User: The target is prephenate dehydratase from Actinomycetes.

Target sequence: MNLPDWRLRLRRLHTLGPAGTNLEAAARDYAERSGPDVDVVLHASIEDAMVDPVVDGTQAIVACAVYPELHTLVFSNLHRLRMVDSFLMPTHNMVLAARGAGQPRTVATHPAPAQLVADRDRTLVTSNAQAAIDCANGLVDGCVTTIVAAERHRLRVVTDFGPVPMIFTVHLLSAP

Starting minibinder: SEERKFFEKYGKYLYDKNIDYEDPEKVAMKAAVFMIFLLMSKGLDKEKYIDIIIDYVLKNKHKKVTFEDIEELIKKS

Folding the sequences together gives this model.
């Protein structure tokens, strides 16, 4: 494969942490396809990565199409941030997980994957990570979350829905 | 312009916060629109490839589809 010059000079990808997220997985996949010397840096938010960034053309942001306020991030930074790549990639497996034995009756879920458990009594939460936390803390019987989060919180996988298609975008940091 | 016409027709897929995550066709359509937009920025004649790219991405929605895959698809078309 003949990679463009900017990709050959790429050394660092920035994305949303913590470790175990779909964005980290996508960034590591892209780094592997870009070269052996590309590392991944995780931030509390992608906006944090935009605080005094290196703009020498060796750094890029990895985002997903459903990242909150992605369009604002892009359009507020047109002078130093340019979308250069995108790819479709399956997420970590999405699962219904439970704290206890049996089938969970009450289920915490983010609105986006909530259709996966339309037959349950659903409590809407702000993230897949929060769904796993709420379940682990006993607020609900189960949760829709990633398999990584379920394992992290020692939750039992009740149903494995498999990976979900997701679009990721790569934005080069380069200033004139 | 071609870019403006494409954005007017498909731009909703770039910015719609209400796209249903569990509907793989909607996610795949959004991916196809991003990839077509990248082709426009590179100056390629993309109008005759729009339907081919959309069909390819929809048929492969459960796999990894890279921009390089799309470039190869165009070469073979």
């Amino acid at each position: 494969m003949n990679l463009p010059d900017w990709r050959l000079r790429l050394r660092r990808l920035h994305t949303l942490g913590p470790a175990g997220t779909n964005l980290e997985a996508a960034a590591r996949d892209y780094a592997e396809r870009s070269g052996p010397d590309v590392d991944v840096v995780l931030h509390a938010s992608i906006e944090d990565a935009m605080v005094d960034p290196v703009v020498d053309g060796t750094q890029a942001i990895v985002a997903c199409a459903v990242y909150p306020e992605l369009h604002t991030l892009v359009f507020s930074n047109l002078h130093r941030l340019r979308m250069v790549d995108s790819f479709l990639m399956p997420t970590h497996n999405m699962v219904l997980a439970a704290r206890g034995a049996g089938q969970p009756r009450t289920v915490a879920t983010h609105p986006a994957p909530a259709q996966l458990v339309a037959d349950r009594d659903r409590t809407l939460v702000t993230s897949n990570a929060q769904a796993a936390i709420d379940c682990a803390n006993g607020l609900v019987d189960g949760c829709v979350t990633t398999i990584v989060a379920a394992e992290r919180h020692r939750l039992r996988v009740v149903t494995d829905f498999g990976p979900v298609p997701m679009i990721f975008t790569v934005h080069l940091l380069s200033a004139p | 312009s071609e870019e403006r016409k494409f954005f007017e027709k498909y731009g909703k897929y770039l910015y719609d916060k209400n796209i249903d995550y569990e509907d793989p066709e909607k996610v795949a359509m959004k991916a196809a629109v991003f990839m077509i937009f990248l082709l426009m920025s590179k100056g390629l004649d993309k109008e005759k490839y729009i339907d081919i790219i959309i069909d390819y991405v929809l048929k492969n929605k459960h796999k990894k589809v890279t921009f390089e895959d799309i470039e190869e698809l165009i070469k073979k078309s």

Reply: All structures and binding outcomes here are predicted from a model of the interface, not measured.

User: The first trial is K17R, at a binder loop lysine that only grazes the target's E69 and H71. What happens?

Reply: The predicted effect is neutral, so the starting design remains the running best. Arginine forms a salt bridge with target E69, but the cost of pulling both charges from water may cancel the gain.

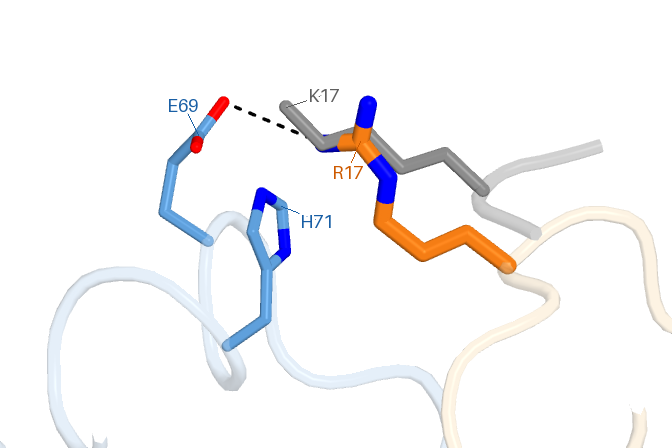
K17R near target E69 and H71, with the old side chain gray, the new one orange and target residues blue. Only one of the repeated predictions is pictured each time, with dashes for its possible hydrogen bonds; the description keeps to bonds found in a majority of the models.

User: In binder helix 4, F67 makes only slight contact with target D85 and S86. How does F67L fare?

Reply: It is a far better predicted binder and becomes the running best. Leucine touches the same pair just as lightly, and binder E22 loses its contact with target Q115, so the contacts do not explain the gain. The smaller side chain may fit the binder's own fold better.

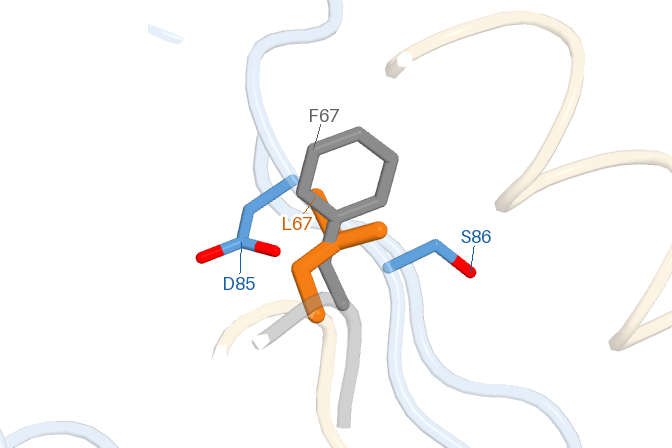
F67L beside target D85 and S86.

User: With L67 carried forward, what about Y21F? This binder loop tyrosine rests against target A112, P113, V164 and M166.

Reply: Predicted binding is about the same, and tyrosine stays. Phenylalanine keeps those contacts and adds target L116, which suggests that the hydroxyl matters little on this nonpolar patch.

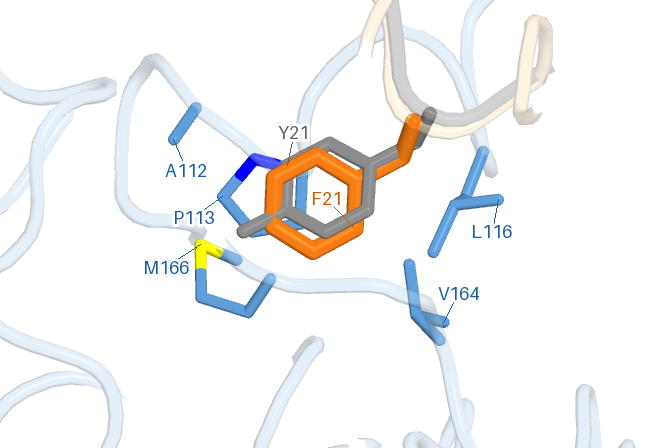
Y21F among target A112, P113, L116, V164 and M166.

User: H62G removes a binder loop side chain that brushes target P90 and P165. What is the effect?

Reply: The predicted effect is negative. Glycine keeps only a faint contact with target P90, although binder M35 gains one with target L88. Glycine's flexibility may make the loop costlier to hold in place.

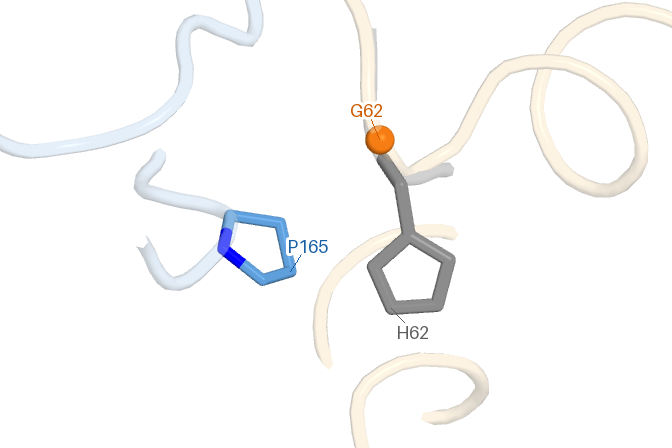
H62G next to target P165.

User: Binder T66, also in a loop, lightly touches target R33 and F87. What does T66E do?

Reply: It gives a poorer predicted binder. Glutamate lies against target R33 and forms a salt bridge with it, and binder Y15 meets target F75, but binder K64 loses its packing against target D29. The new charge pair may come at the expense of the loop's fit.

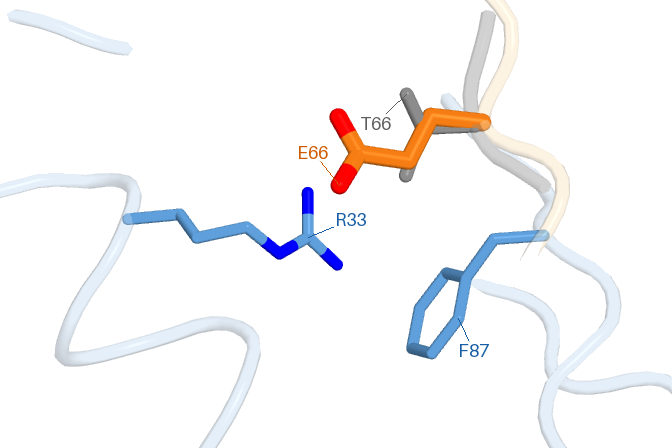
T66E with target R33 and F87.

User: Y21W enlarges the binder ring that sits on target A112, P113, V164 and M166. How does it compare?

Reply: It is predicted to be level with the running best and is not kept. Tryptophan holds only A112 and M166 of that patch, while binder E22 and M35 gain contacts with target Q115 and L88, respectively. The position seems to tolerate different aromatic rings.

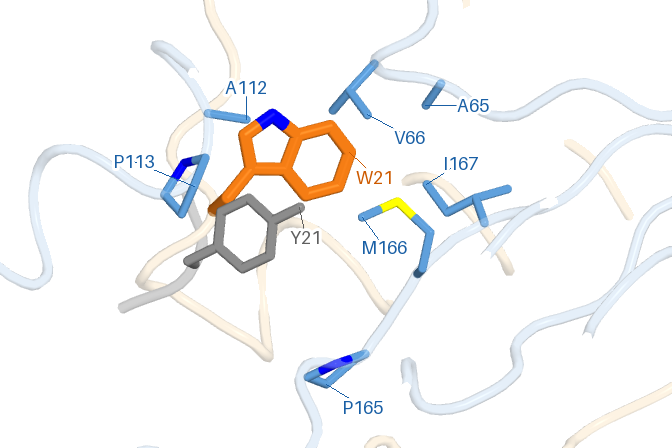
Y21W among target A65, V66, A112, P113, P165, M166 and I167.

User: And H62W, at the binder histidine that skims target P90 and P165?

Reply: The predicted effect is neutral, so histidine stays. Tryptophan settles against target P165. Taken with the glycine trial, this suggests that having a side chain here matters more than making it large.

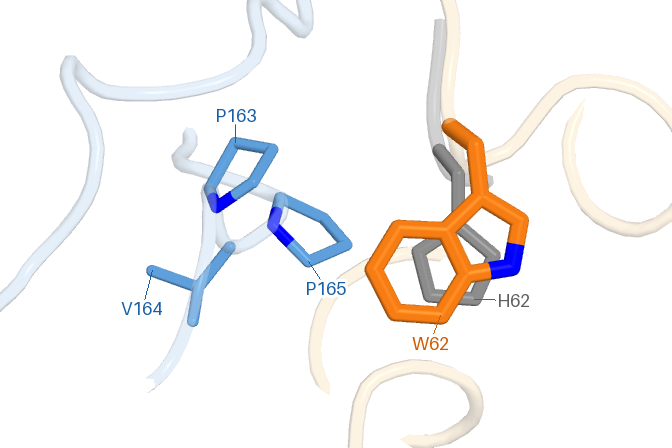
H62W beside target P163, V164 and P165.

User: K17E reverses a binder charge. In the running best, this lysine only grazes target H71. What follows?

Reply: Predicted binding hardly changes, and the edit is left out. Glutamate leans on target H71 and hydrogen-bonds to it, while binder Y21 replaces binder I19 against target V66. In this design, the sign of the charge seems unimportant.

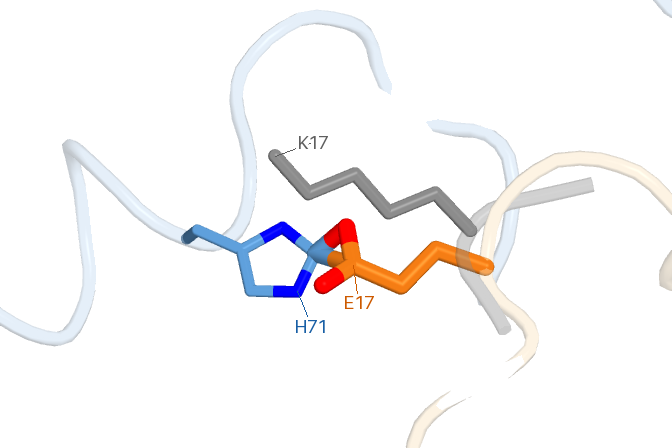
K17E next to target H71.

User: Y15, in binder helix 1, has no consistent target contact in the running best. What does Y15F do?

Reply: The predicted effect is positive, and Y15F joins F67L in the running best. Phenylalanine packs against target F75, plausibly because a ring without a hydroxyl is easier to bury beside another aromatic ring. Binder K17, Y21 and E22 also gain contacts with target P68, V66 and Q115, respectively, while binder I19 leaves target V66.

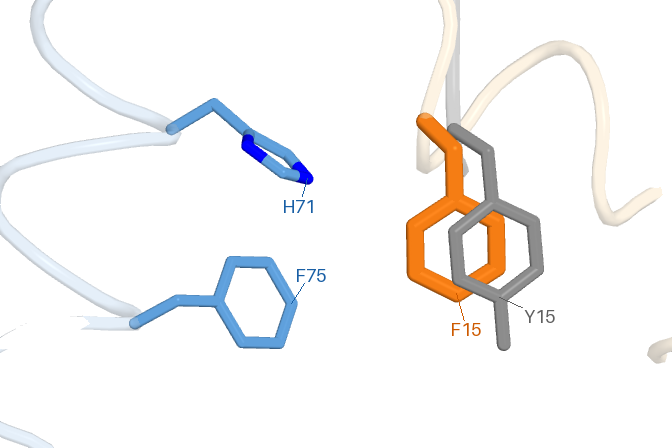
Y15F with target H71 and F75.

User: Binder K17 now lies against target P68 and H71. How does K17D fare?

Reply: This variant is a poorer predicted binder. Aspartate scarcely reaches target H71, binder F15 loses target F75, and binder K30 and F34 both lose target A65. Since glutamate is tolerated, albeit before Y15F, short reach is a likelier cause than negative charge.

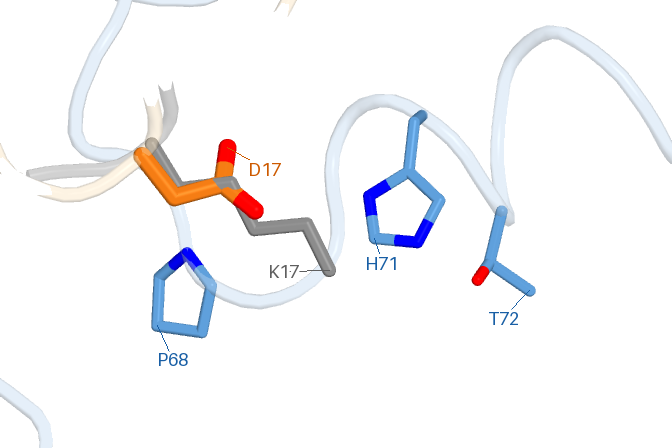
K17D near target P68, H71 and T72.

User: What about T66Q, at the binder threonine that brushes target R33 and F87?

Reply: The predicted effect is strongly negative. Glutamine rests on target R33 and hydrogen-bonds to it, while binder K17 loses target P68. Both replacements at this position engage that arginine and still do worse, so threonine's short, branched side chain may help shape the loop.

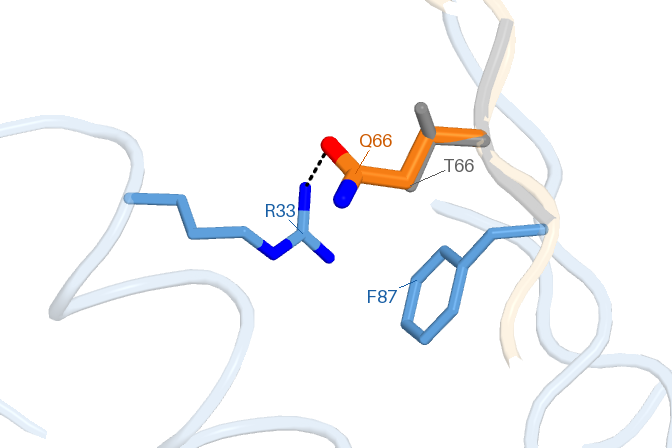
T66Q with target R33 and F87.

User: K17I puts a branched, nonpolar residue where the binder's lysine meets target P68 and H71. What is the result?

Reply: The result is a poorer predicted binder. Isoleucine finds no lasting target contact. Binder F15, Y21 and F34 lose target F75, V66 and A65, respectively, though binder I19 regains target V66. As with aspartate, the likely lesson is that this position suits a long, flexible side chain with a polar tip.

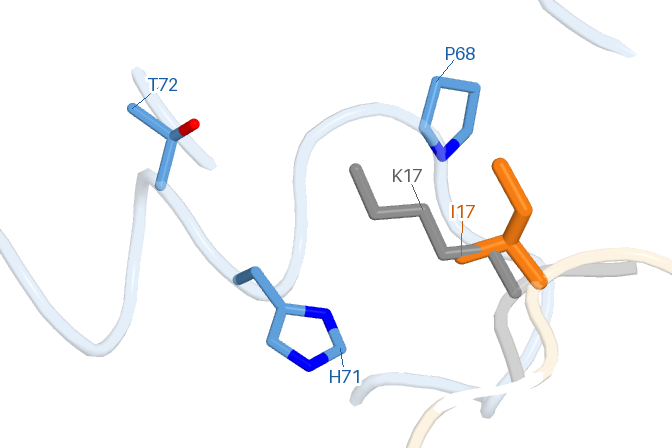
K17I near target P68, H71 and T72.

User: A31, in binder helix 2, sits against target L88 and I167. What does A31R do?

Reply: It makes a far poorer predicted binder. The model cannot place the complex reliably, so the new contacts are unknown. A long, charged side chain probably has no room where a methyl group meets two nonpolar residues.

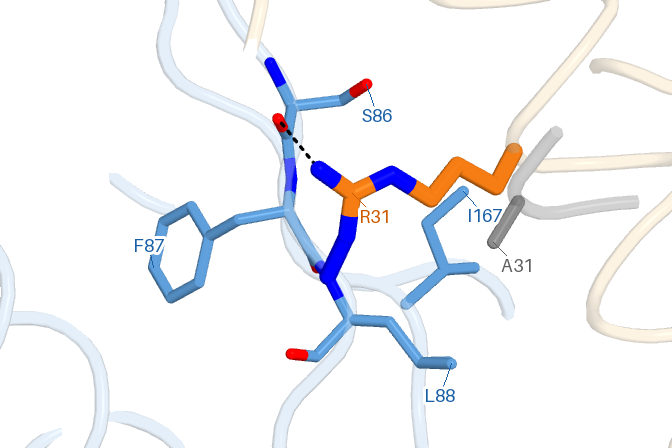
A31R among target S86, F87, L88 and I167.

User: On the same helix, binder K30 contacts target A65 and I167. How about K30F?

Reply: Here the predicted effect is strongly negative. Phenylalanine keeps only target I167. Binder F15 gains target L70 and H71, binder Y21 trades target A112 for A65, and binder K17 loses target P68 and H71. The rigid ring may shift the interface where lysine's slender chain can bend to fit.

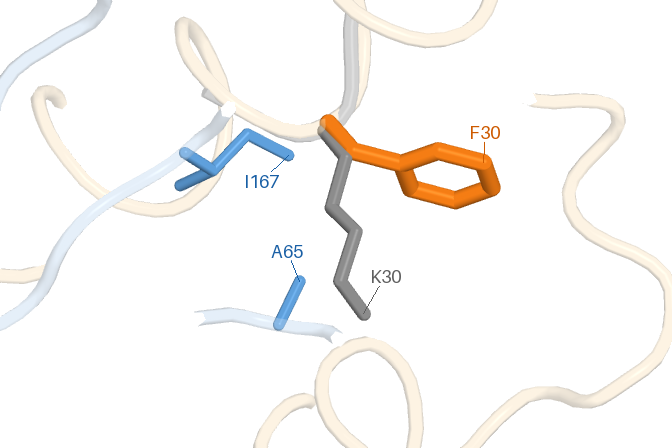
K30F beside target A65 and I167.

User: Binder L38, further along helix 2, nestles against target M83, V84, D85 and S86. What happens with L38Y?

Reply: The variant is a much poorer predicted binder. Tyrosine retains only target V84, and binder F15, K17 and F37 lose target F75, P68 and M83, respectively. The longer, polar-tipped ring probably cannot fit the space that leucine fills.

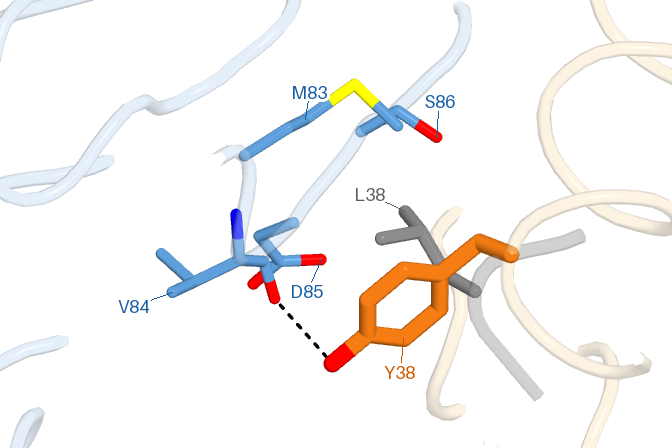
L38Y with target M83, V84, D85 and S86.

User: K61W replaces a binder loop lysine in faint contact with target L88 and P165. How does it fare?

Reply: Its predicted effect is large and negative. Tryptophan lies against target P165, but binder K17, K30 and F37 lose target P68, A65 and M83, respectively. Making room for the ring may disturb how the rest of the binder sits.

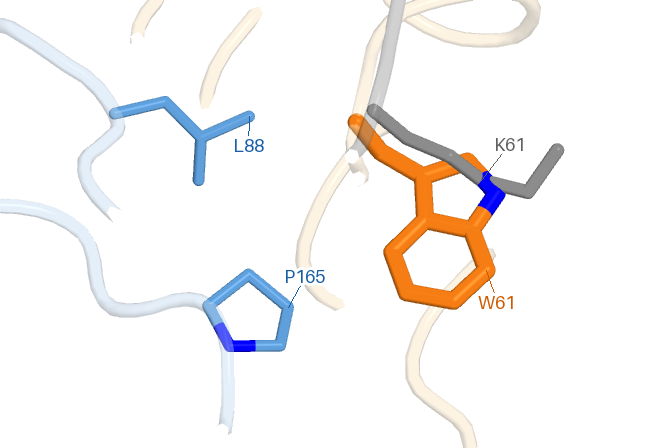
K61W near target L88 and P165.

User: Binder loop residue K64 rests on target D29 and forms a salt bridge with it, close to the like charge of target R33. What does K64Q do?

Reply: It yields a poorer predicted binder. Glutamine makes just a hydrogen bond to target D29, and binder K17, E22 and K30 lose target P68, Q115 and A65, respectively. The salt bridge appears to be worth more than relief from the nearby repulsion.

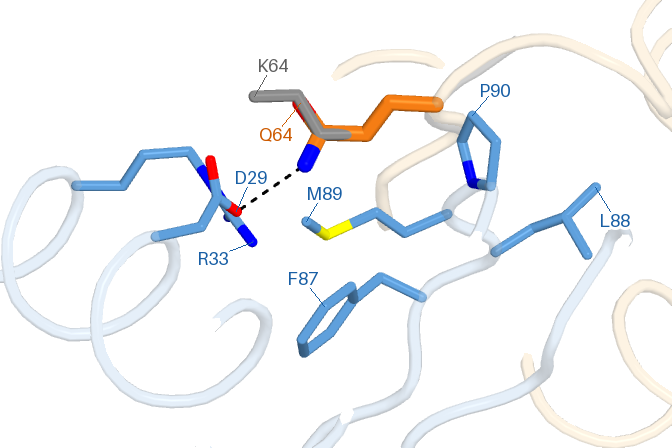
K64Q among target D29, R33, F87, L88, M89 and P90.

User: Its loop neighbor, binder V65, packs against target L88, and their backbones share a hydrogen bond. What about V65N?

Reply: The predicted effect is negative. Asparagine keeps both interactions, so the local contacts do not explain the result. Elsewhere, binder F15, K17 and Y21 lose target F75, P68 and A112, respectively. Valine may better support an extended backbone and suit the target's nonpolar leucine.

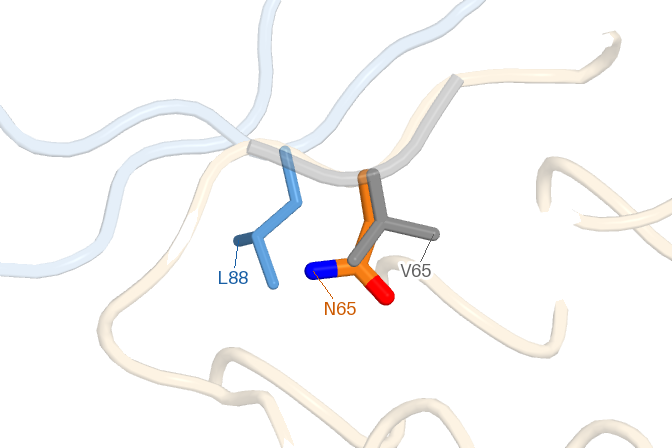
V65N next to target L88.

User: Which design is best overall?

Reply: The one carrying F67L and Y15F, which is a far better predicted binder than the start and has a confidently modeled interface.

Final sequence: SEERKFFEKYGKYLFDKNIDYEDPEKVAMKAAVFMIFLLMSKGLDKEKYIDIIIDYVLKNKHKKVTLEDIEELIKKS

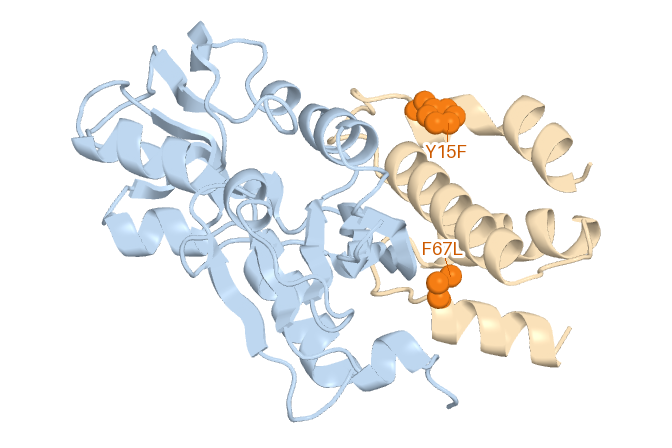
The final complex, with the target pale blue, the binder pale orange and the side chains changed by Y15F and F67L as orange spheres.

User: What does this target want from a binder?

Reply: The predictions favor close, largely nonpolar packing by binder helix 2, where V27, K30, A31, F34, M35, F37 and L38 cover target A65, M83 to L88 and P165 to I167. On the binder, they favor a small residue at 31, a flexible lysine at 30 and leucine at 38.

Around that helix, they favor binder F15 against target F75, an aromatic ring at binder position 21 and a long, polar-tipped side chain at 17. They also favor binder K64 paired with target D29 and binder V65 along target L88. Threonine at binder position 66 and leucine at 67 are preferred despite little target contact.

The predictions argue against bulkier residues at binder positions 30, 31, 38 and 61, glycine at 62, and short or branched residues at 17. They also caution against trusting a new salt bridge or hydrogen bond alone, since those added at binder positions 17 and 66 bring no predicted gain.